# Designing a minibinder against an Aureimonas helix-turn-helix protein

The target is an HTH cro/C1-type domain-containing protein from Aureimonas, possibly a single domain of it. Its site combines helices and loops, with hydrophobic side chains lying among several arginines.

Target sequence: MNGRAVLKPERLDHDLGQCLRRLRKARNIPLPMFAQRIGVSDADARSYEDGTCRIPARVLRRAAEILGVHVSDLFRADAVSDAEPPPTIH

The starting minibinder has 69 residues and meets the site with its second and third helices.

Starting sequence: SYEARQAFIAMLRQRLPEGKAAVKARGKGVERLEKMLEYVEPWLERAEELSNEELDFVGLILQTVYDAQ

This is the structural model for those sequences.
């Protein structure tokens, strides 16, 4: 239909969006900069992070690249562990 | 080419149920793999609307599920 995903949001979209938001914030990337880098409007980036629509494949691929993670890392049930780097060991 | 693209789409559409069967057979620790399959399924149903780059990414996701088996 239009540029937003025609698919109804599911729980996976909420989990995926929360993971993206946590990873983005952990890397200190402002939302407008993230939106520019993944090639979408600020409003669309907010929608993807809120999980209110299915992230297009083009966008998800680019998001994984910008965040420096493998795509499979975005589908973990426990997104909190991805948002907090391990402590430095000396 | 159009013909190579259509063959690739057909191959991915065949691989999806194979991936689902492999995940079901594994049975444990598969929640991430199930989410990955759930993500790609609607896009693959509409594969003719995707760019070549998007099809490649869908293929990468399916291959990742296979490799985890």

All structures and binding effects here are computed predictions, not experimental findings. Each variant is made from and compared with the parent, the best design so far.

## 1. F57L and I61M

In binder helix 3, Phe57 contacts target Ala57, Leu60, Arg61 and Val71, while Ile61 touches Val71. With both changes, predicted engagement is impaired. Leu57 keeps only Ala57 and Val71, and Met61 moves to Phe75. Leucine may underfill the ring's space, though neither change is isolated.

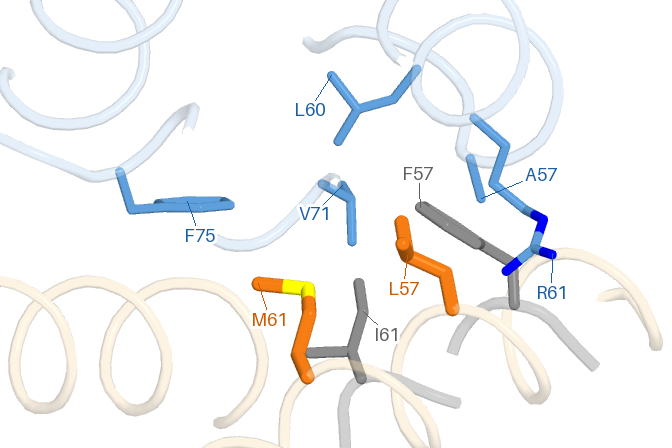
F57L and I61M beside target Leu60, Val71 and Phe75, with old side chains gray, new ones orange and target residues blue. The close-ups each come from a single predicted structure, whose polar contacts are dashed; only those that persist from model to model count as bonds in the text.

## 2. M36I

Binder Met36, in helix 2, rests against target Ser72 and Phe75. I'd call M36I a predicted loser for binding. Ile36 keeps both partners, but binder Lys35 loses Phe75. The branched side chain may fit less comfortably than flexible methionine.

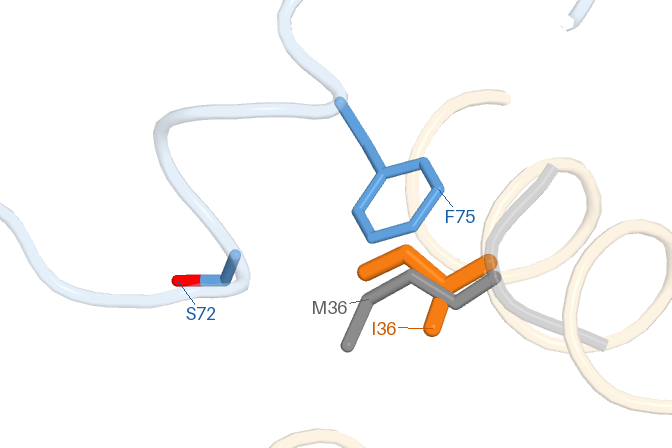
M36I with target Ser72 and Phe75.

## 3. R32K and E54Q

Binder Arg32, in helix 2, contacts target Ser72, Phe75 and the like-charged Arg76. Glu54, in helix 3, touches target Ala57 and Arg58 and hydrogen-bonds to the latter's backbone. Together, the changes make predicted binding far worse. No reliable pose emerges. Losing the acid beside Arg58 could contribute, but the effects are inseparable.

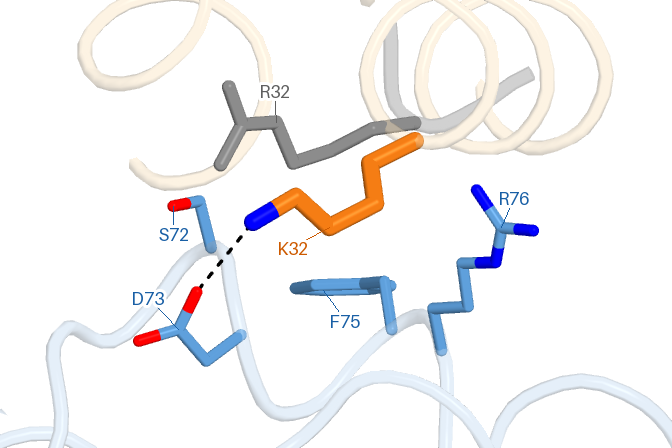
R32K near target Ser72, Phe75 and Arg76.

## 4. E54R

This change affects only binder Glu54, the partner of target Arg58's backbone. Per the model, binding moves sharply downward. The binder cannot be placed reliably, probably because a hydrogen-bond acceptor gives way to a positive charge beside an arginine.

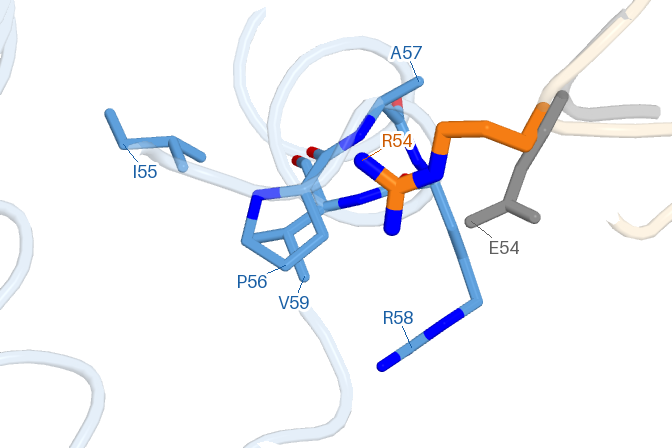
E54R overlaid on the parent's pose, near target Ala57 and Arg58.

## 5. R46S

Binder Arg46 sits in a loop and grazes target Val6. With R46S, engagement will likely be preserved. Ser46 has no lasting target contact, suggesting this position contributes little. The parent stays.

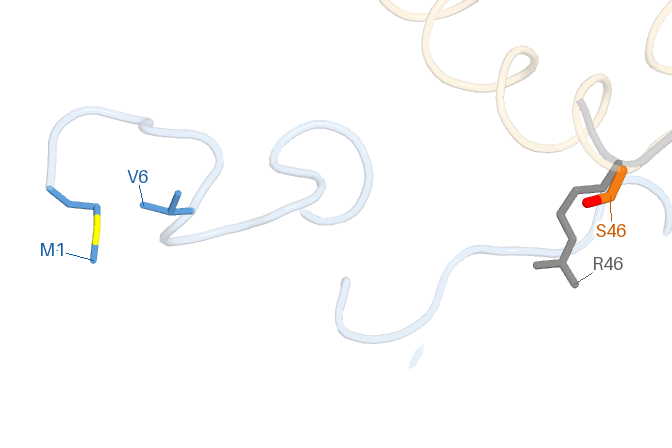
R46S near target Met1 and Val6.

## 6. K35Q and Y39H

In binder helix 2, Lys35 forms a salt bridge with target Asp15 and touches Phe75. Tyr39 contacts target Leu12, Leu16, Arg54, Leu60 and Phe75, with hydrogen bonds involving the backbone along Arg54 to Ala57. I'd call this pair a heavy loser for predicted binding. Its placement is uncertain, and either the lost charge or the smaller, more polar ring could be responsible.

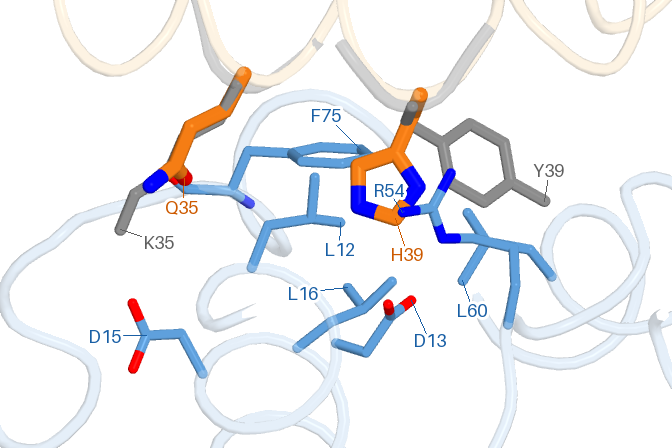
K35Q and Y39H overlaid on the parent's pose, near target Leu12, Asp15 and Phe75.

## 7. Y39D and F57V

Binder Tyr39 and Phe57 both contact target Leu60, from different helices. Replacing both makes predicted binding far worse. No dependable pose is found. Removing both rings while putting a charge among leucines plausibly disrupts the hydrophobic contact.

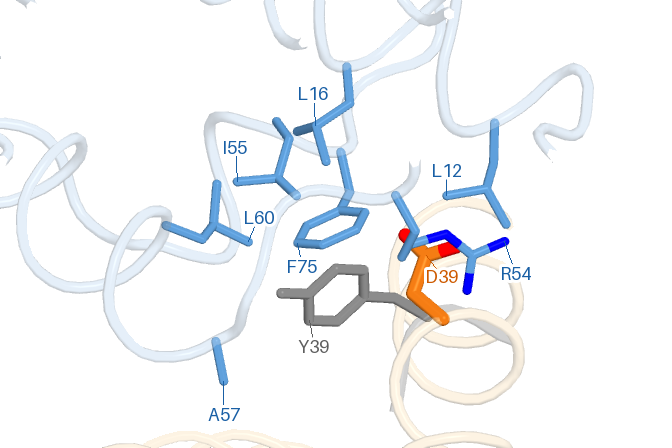
Y39D overlaid on the parent's pose, near target Leu12, Leu16 and Leu60.

## 8. M36H and T64H

Binder Met36 touches target Ser72 and Phe75, and Thr64, in helix 3, touches His70. Modelled binding drops steeply with the two histidines. The complex has no trustworthy arrangement. A polar ring may suit Phe75 poorly, though either change could be the cause.

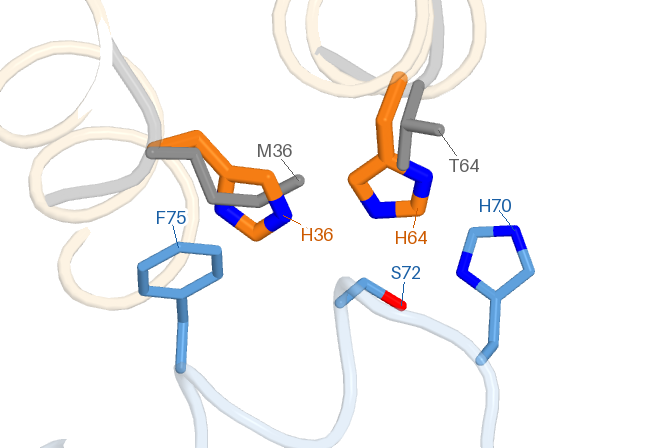
M36H and T64H with target His70, Ser72 and Phe75.

## 9. R32Q and Y39Q

Binder Arg32 lies by target Arg76, while Tyr39 reaches from Leu12 to Phe75. With glutamine at both, engagement will likely be impaired. The binder adopts a different pose, with Gln32 brushing target Asp15, Phe75 and Ala77, and Gln39 only skimming Glu10. Losing the tyrosine's packing may let it drift.

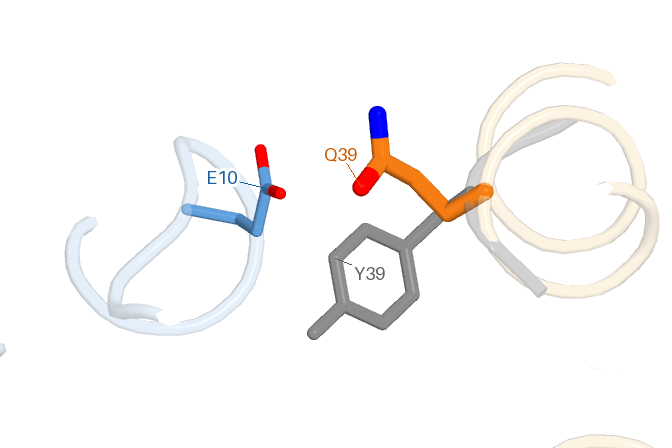
Y39Q near target Glu10, with the parent overlaid on the new pose.

## 10. I61W

Binder Ile61 contacts target Val71. I'd call I61W a loser for predicted binding. Trp61 reaches Leu60, Val71, Leu74 and Phe75, but the pose shifts and binder Tyr39 loses hydrogen bonds to target Arg54 and Ala57. The bulky ring seems to gain contact at its neighbors' expense.

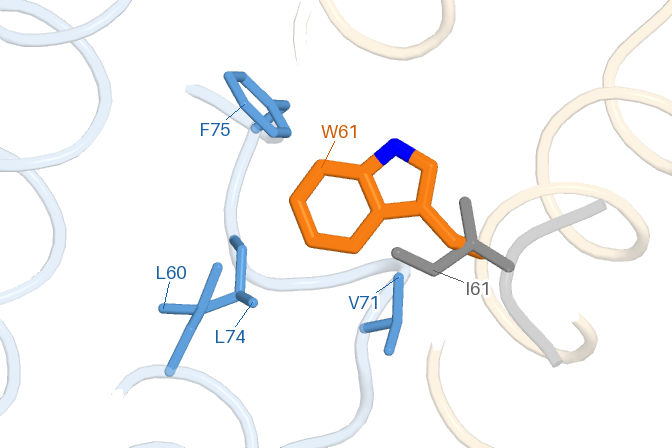
I61W with target Leu60, Val71, Leu74 and Phe75.

## 11. Y39S and W43Y

Binder Tyr39 lies against target Leu12 and Phe75, and Trp43, a turn further along, contacts Leu7, Arg54 and Pro56. This pair makes predicted binding far worse. The pose is unresolved, perhaps because shrinking both residues leaves too little surface against the target.

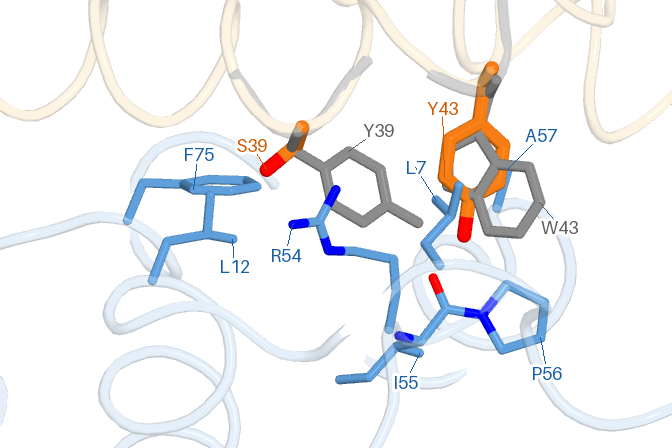
Y39S and W43Y overlaid on the parent's pose, near target Leu12, Arg54 and Pro56.

## 12. R32Q

Binder Arg32, which touches target Ser72, Phe75 and Arg76, now changes alone. Per the model, binding moves sharply upward, and this variant becomes the parent. Gln32 keeps Phe75 and Arg76 and hydrogen-bonds to Ser72's backbone, while binder Trp43 gains a hydrogen bond to target Ile55's backbone. Relieving repulsion with Arg76 probably helps. This also points to Y39Q as the cost in variant 9.

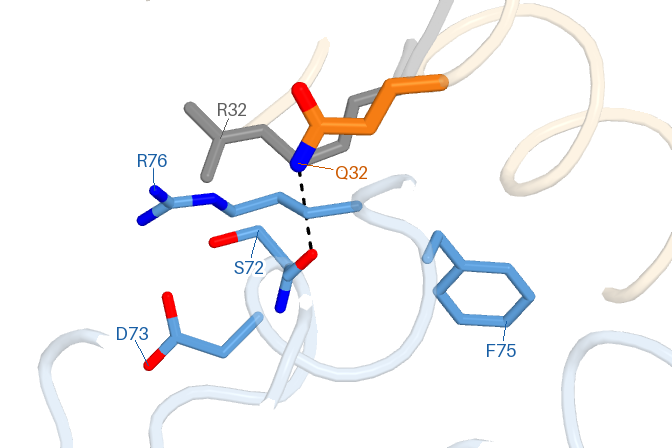
R32Q with target Ser72, Phe75 and Arg76.

## 13. Y39I

Binder Tyr39 now contacts target Leu12, Leu16, Arg54, Ile55, Leu60 and Phe75, hydrogen-bonding with Arg54 and Ile55. With Y39I, engagement will likely be enhanced, so the change carries forward. Ile39 retains only Leu12, Arg54 and Phe75, without hydrogen bonds. The contacts do not explain the gain, but the ring is evidently dispensable here.

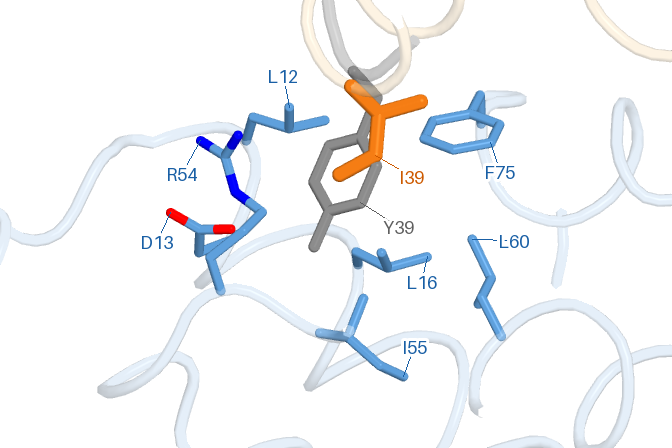
Y39I near target Leu12, Arg54 and Phe75.

## 14. G19L and P42L

Binder Gly19, in helix 1, has no lasting target contact, and Pro42, in helix 2, grazes target Arg54. I'd call the pair a predicted winner for binding, and both join the parent. Leu42 rests against Arg54, while Leu19 stays off the interface. Replacing glycine and proline may also steady the helices, though neither change can be credited alone.

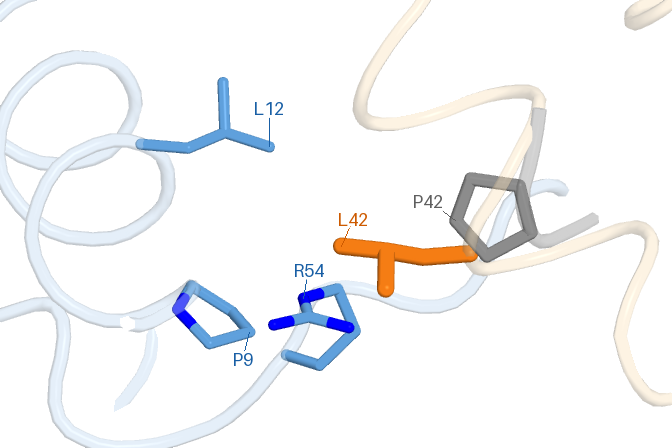
P42L near target Pro9, Leu12 and Arg54.

## 15. I39Q

Binder Ile39 contacts target Leu12, Arg54 and Phe75. I39Q leaves predicted binding about the same, and the parent stays. Gln39 keeps Leu12 and Phe75. Glutamine was costly in variant 9, so the leucines added since may make this position more forgiving.

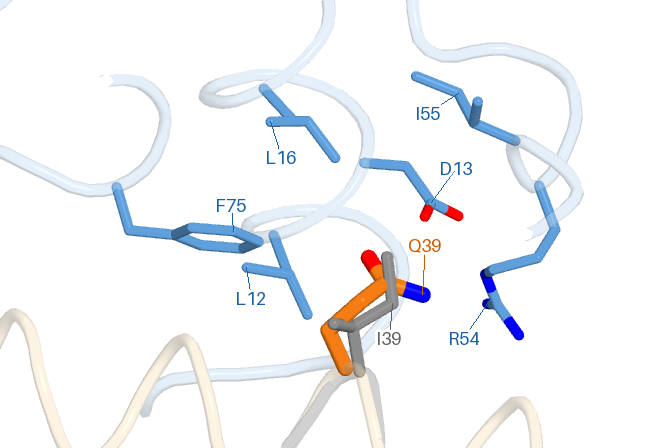
I39Q near target Leu12, Arg54 and Phe75.

## 16. T64F

Binder Thr64 now only brushes target Ser72. Modelled binding moves neither up nor down with T64F, which is not kept. Phe64 contacts target His70 and Ser72, but binder Phe57 loses target Leu60, possibly offsetting any gain.

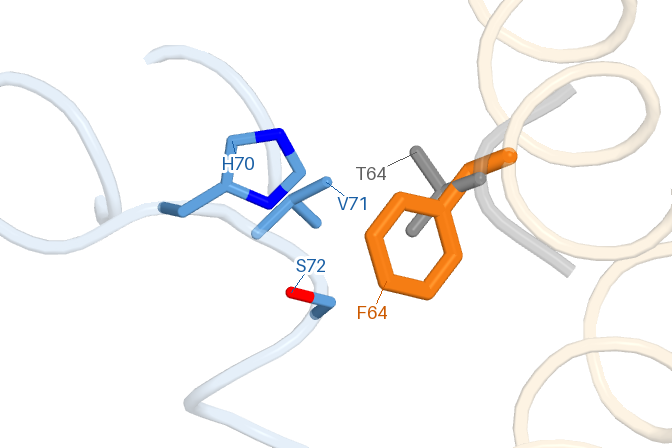
T64F with target His70, Val71 and Ser72.

## 17. K35L

Binder Lys35 touches target Leu12 and Phe75 and pairs with Asp15. With K35L, engagement will likely be severely impaired. No reliable pose remains. Leucine cannot form the salt bridge, suggesting that the charge matters, as it may have in variant 6.

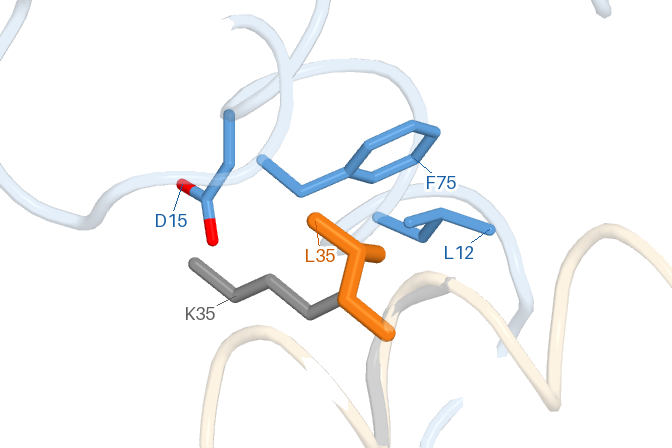
K35L overlaid on the parent's pose, near target Leu12, Asp15 and Phe75.

## 18. E54Y

Binder Glu54 still contacts target Ala57 and hydrogen-bonds to Arg58's backbone. I'd call E54Y a major loser for predicted binding. The binder's position becomes uncertain. As with arginine and glutamine here, the carboxylate is gone, so the acid itself probably matters.

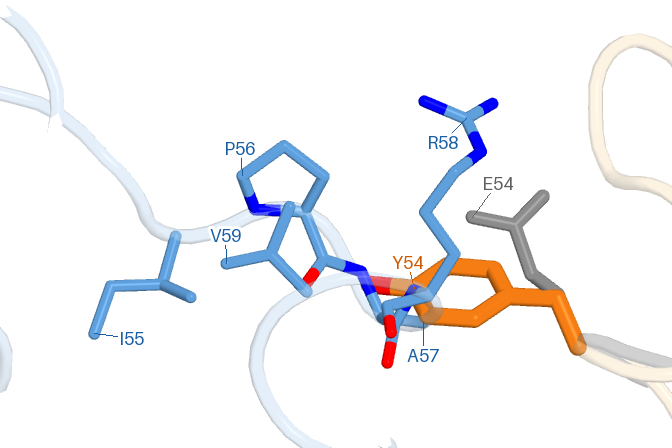
E54Y overlaid on the parent's pose, near target Ala57 and Arg58.

## 19. M36A and I61S

Binder Met36 covers target Ser72 and Phe75, and Ile61 meets Val71. These changes make predicted binding far worse. The model settles on no pose, plausibly because both short side chains leave hydrophobic surface uncovered.

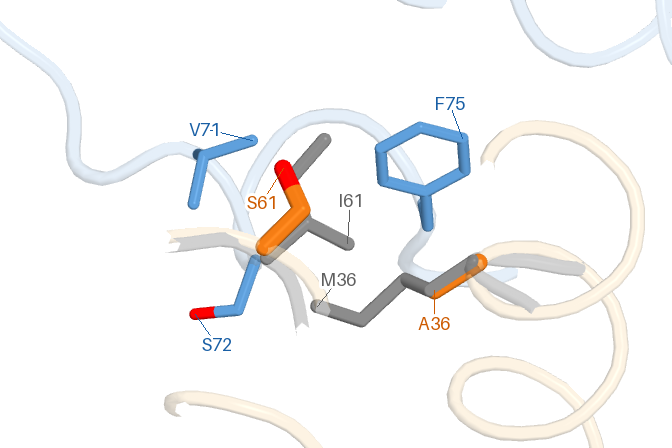
M36A and I61S overlaid on the parent's pose, near target Val71, Ser72 and Phe75.

## What the predictions favor

The best design is variant 14, carrying G19L, R32Q, Y39I and P42L. Its interface is modelled with confidence, and its predicted binding is far better than the starting design's.

Final sequence: SYEARQAFIAMLRQRLPELKAAVKARGKGVEQLEKMLEIVELWLERAEELSNEELDFVGLILQTVYDAQ

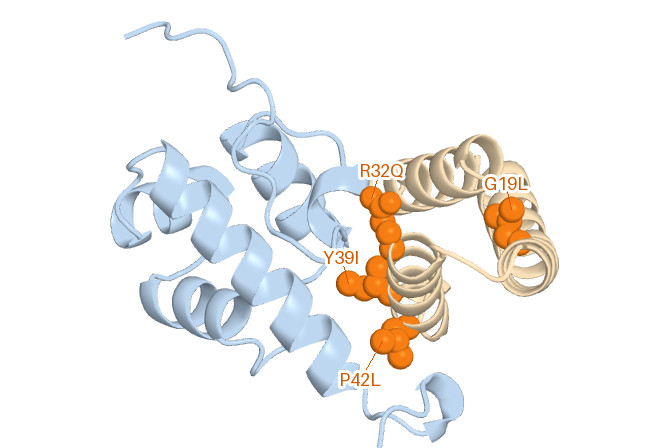
The final complex, with the target pale blue, the binder pale orange and side chains that differ from the start as orange spheres.

The predictions favor a hydrophobic center with well-matched polar residues around it. On the binder, that means methionine at 36 against target Phe75, phenylalanine at 57 against Leu60 and Val71, and isoleucine at 61 against Val71. Binder Trp43 adds packing and a hydrogen bond to target Ile55's backbone. The evidence for Trp43 and Phe57 comes only from contacts and paired changes.

Around this center, the model prefers neutral glutamine at binder position 32 near target Arg76, lysine at 35 opposite Asp15, and glutamate at 54 beside Arg58. Binder Glu53, never varied, forms a salt bridge with target Arg61. Leucines at binder positions 19 and 42 are favored as a pair, and with them position 39 accepts isoleucine or glutamine. Positions 46 and 64 show some tolerance.

The predictions argue against positive charge at binder positions 32 and 54, losing Lys35 or Glu54, shrinking several central side chains together, and adding bulk at 61 that shifts the pose.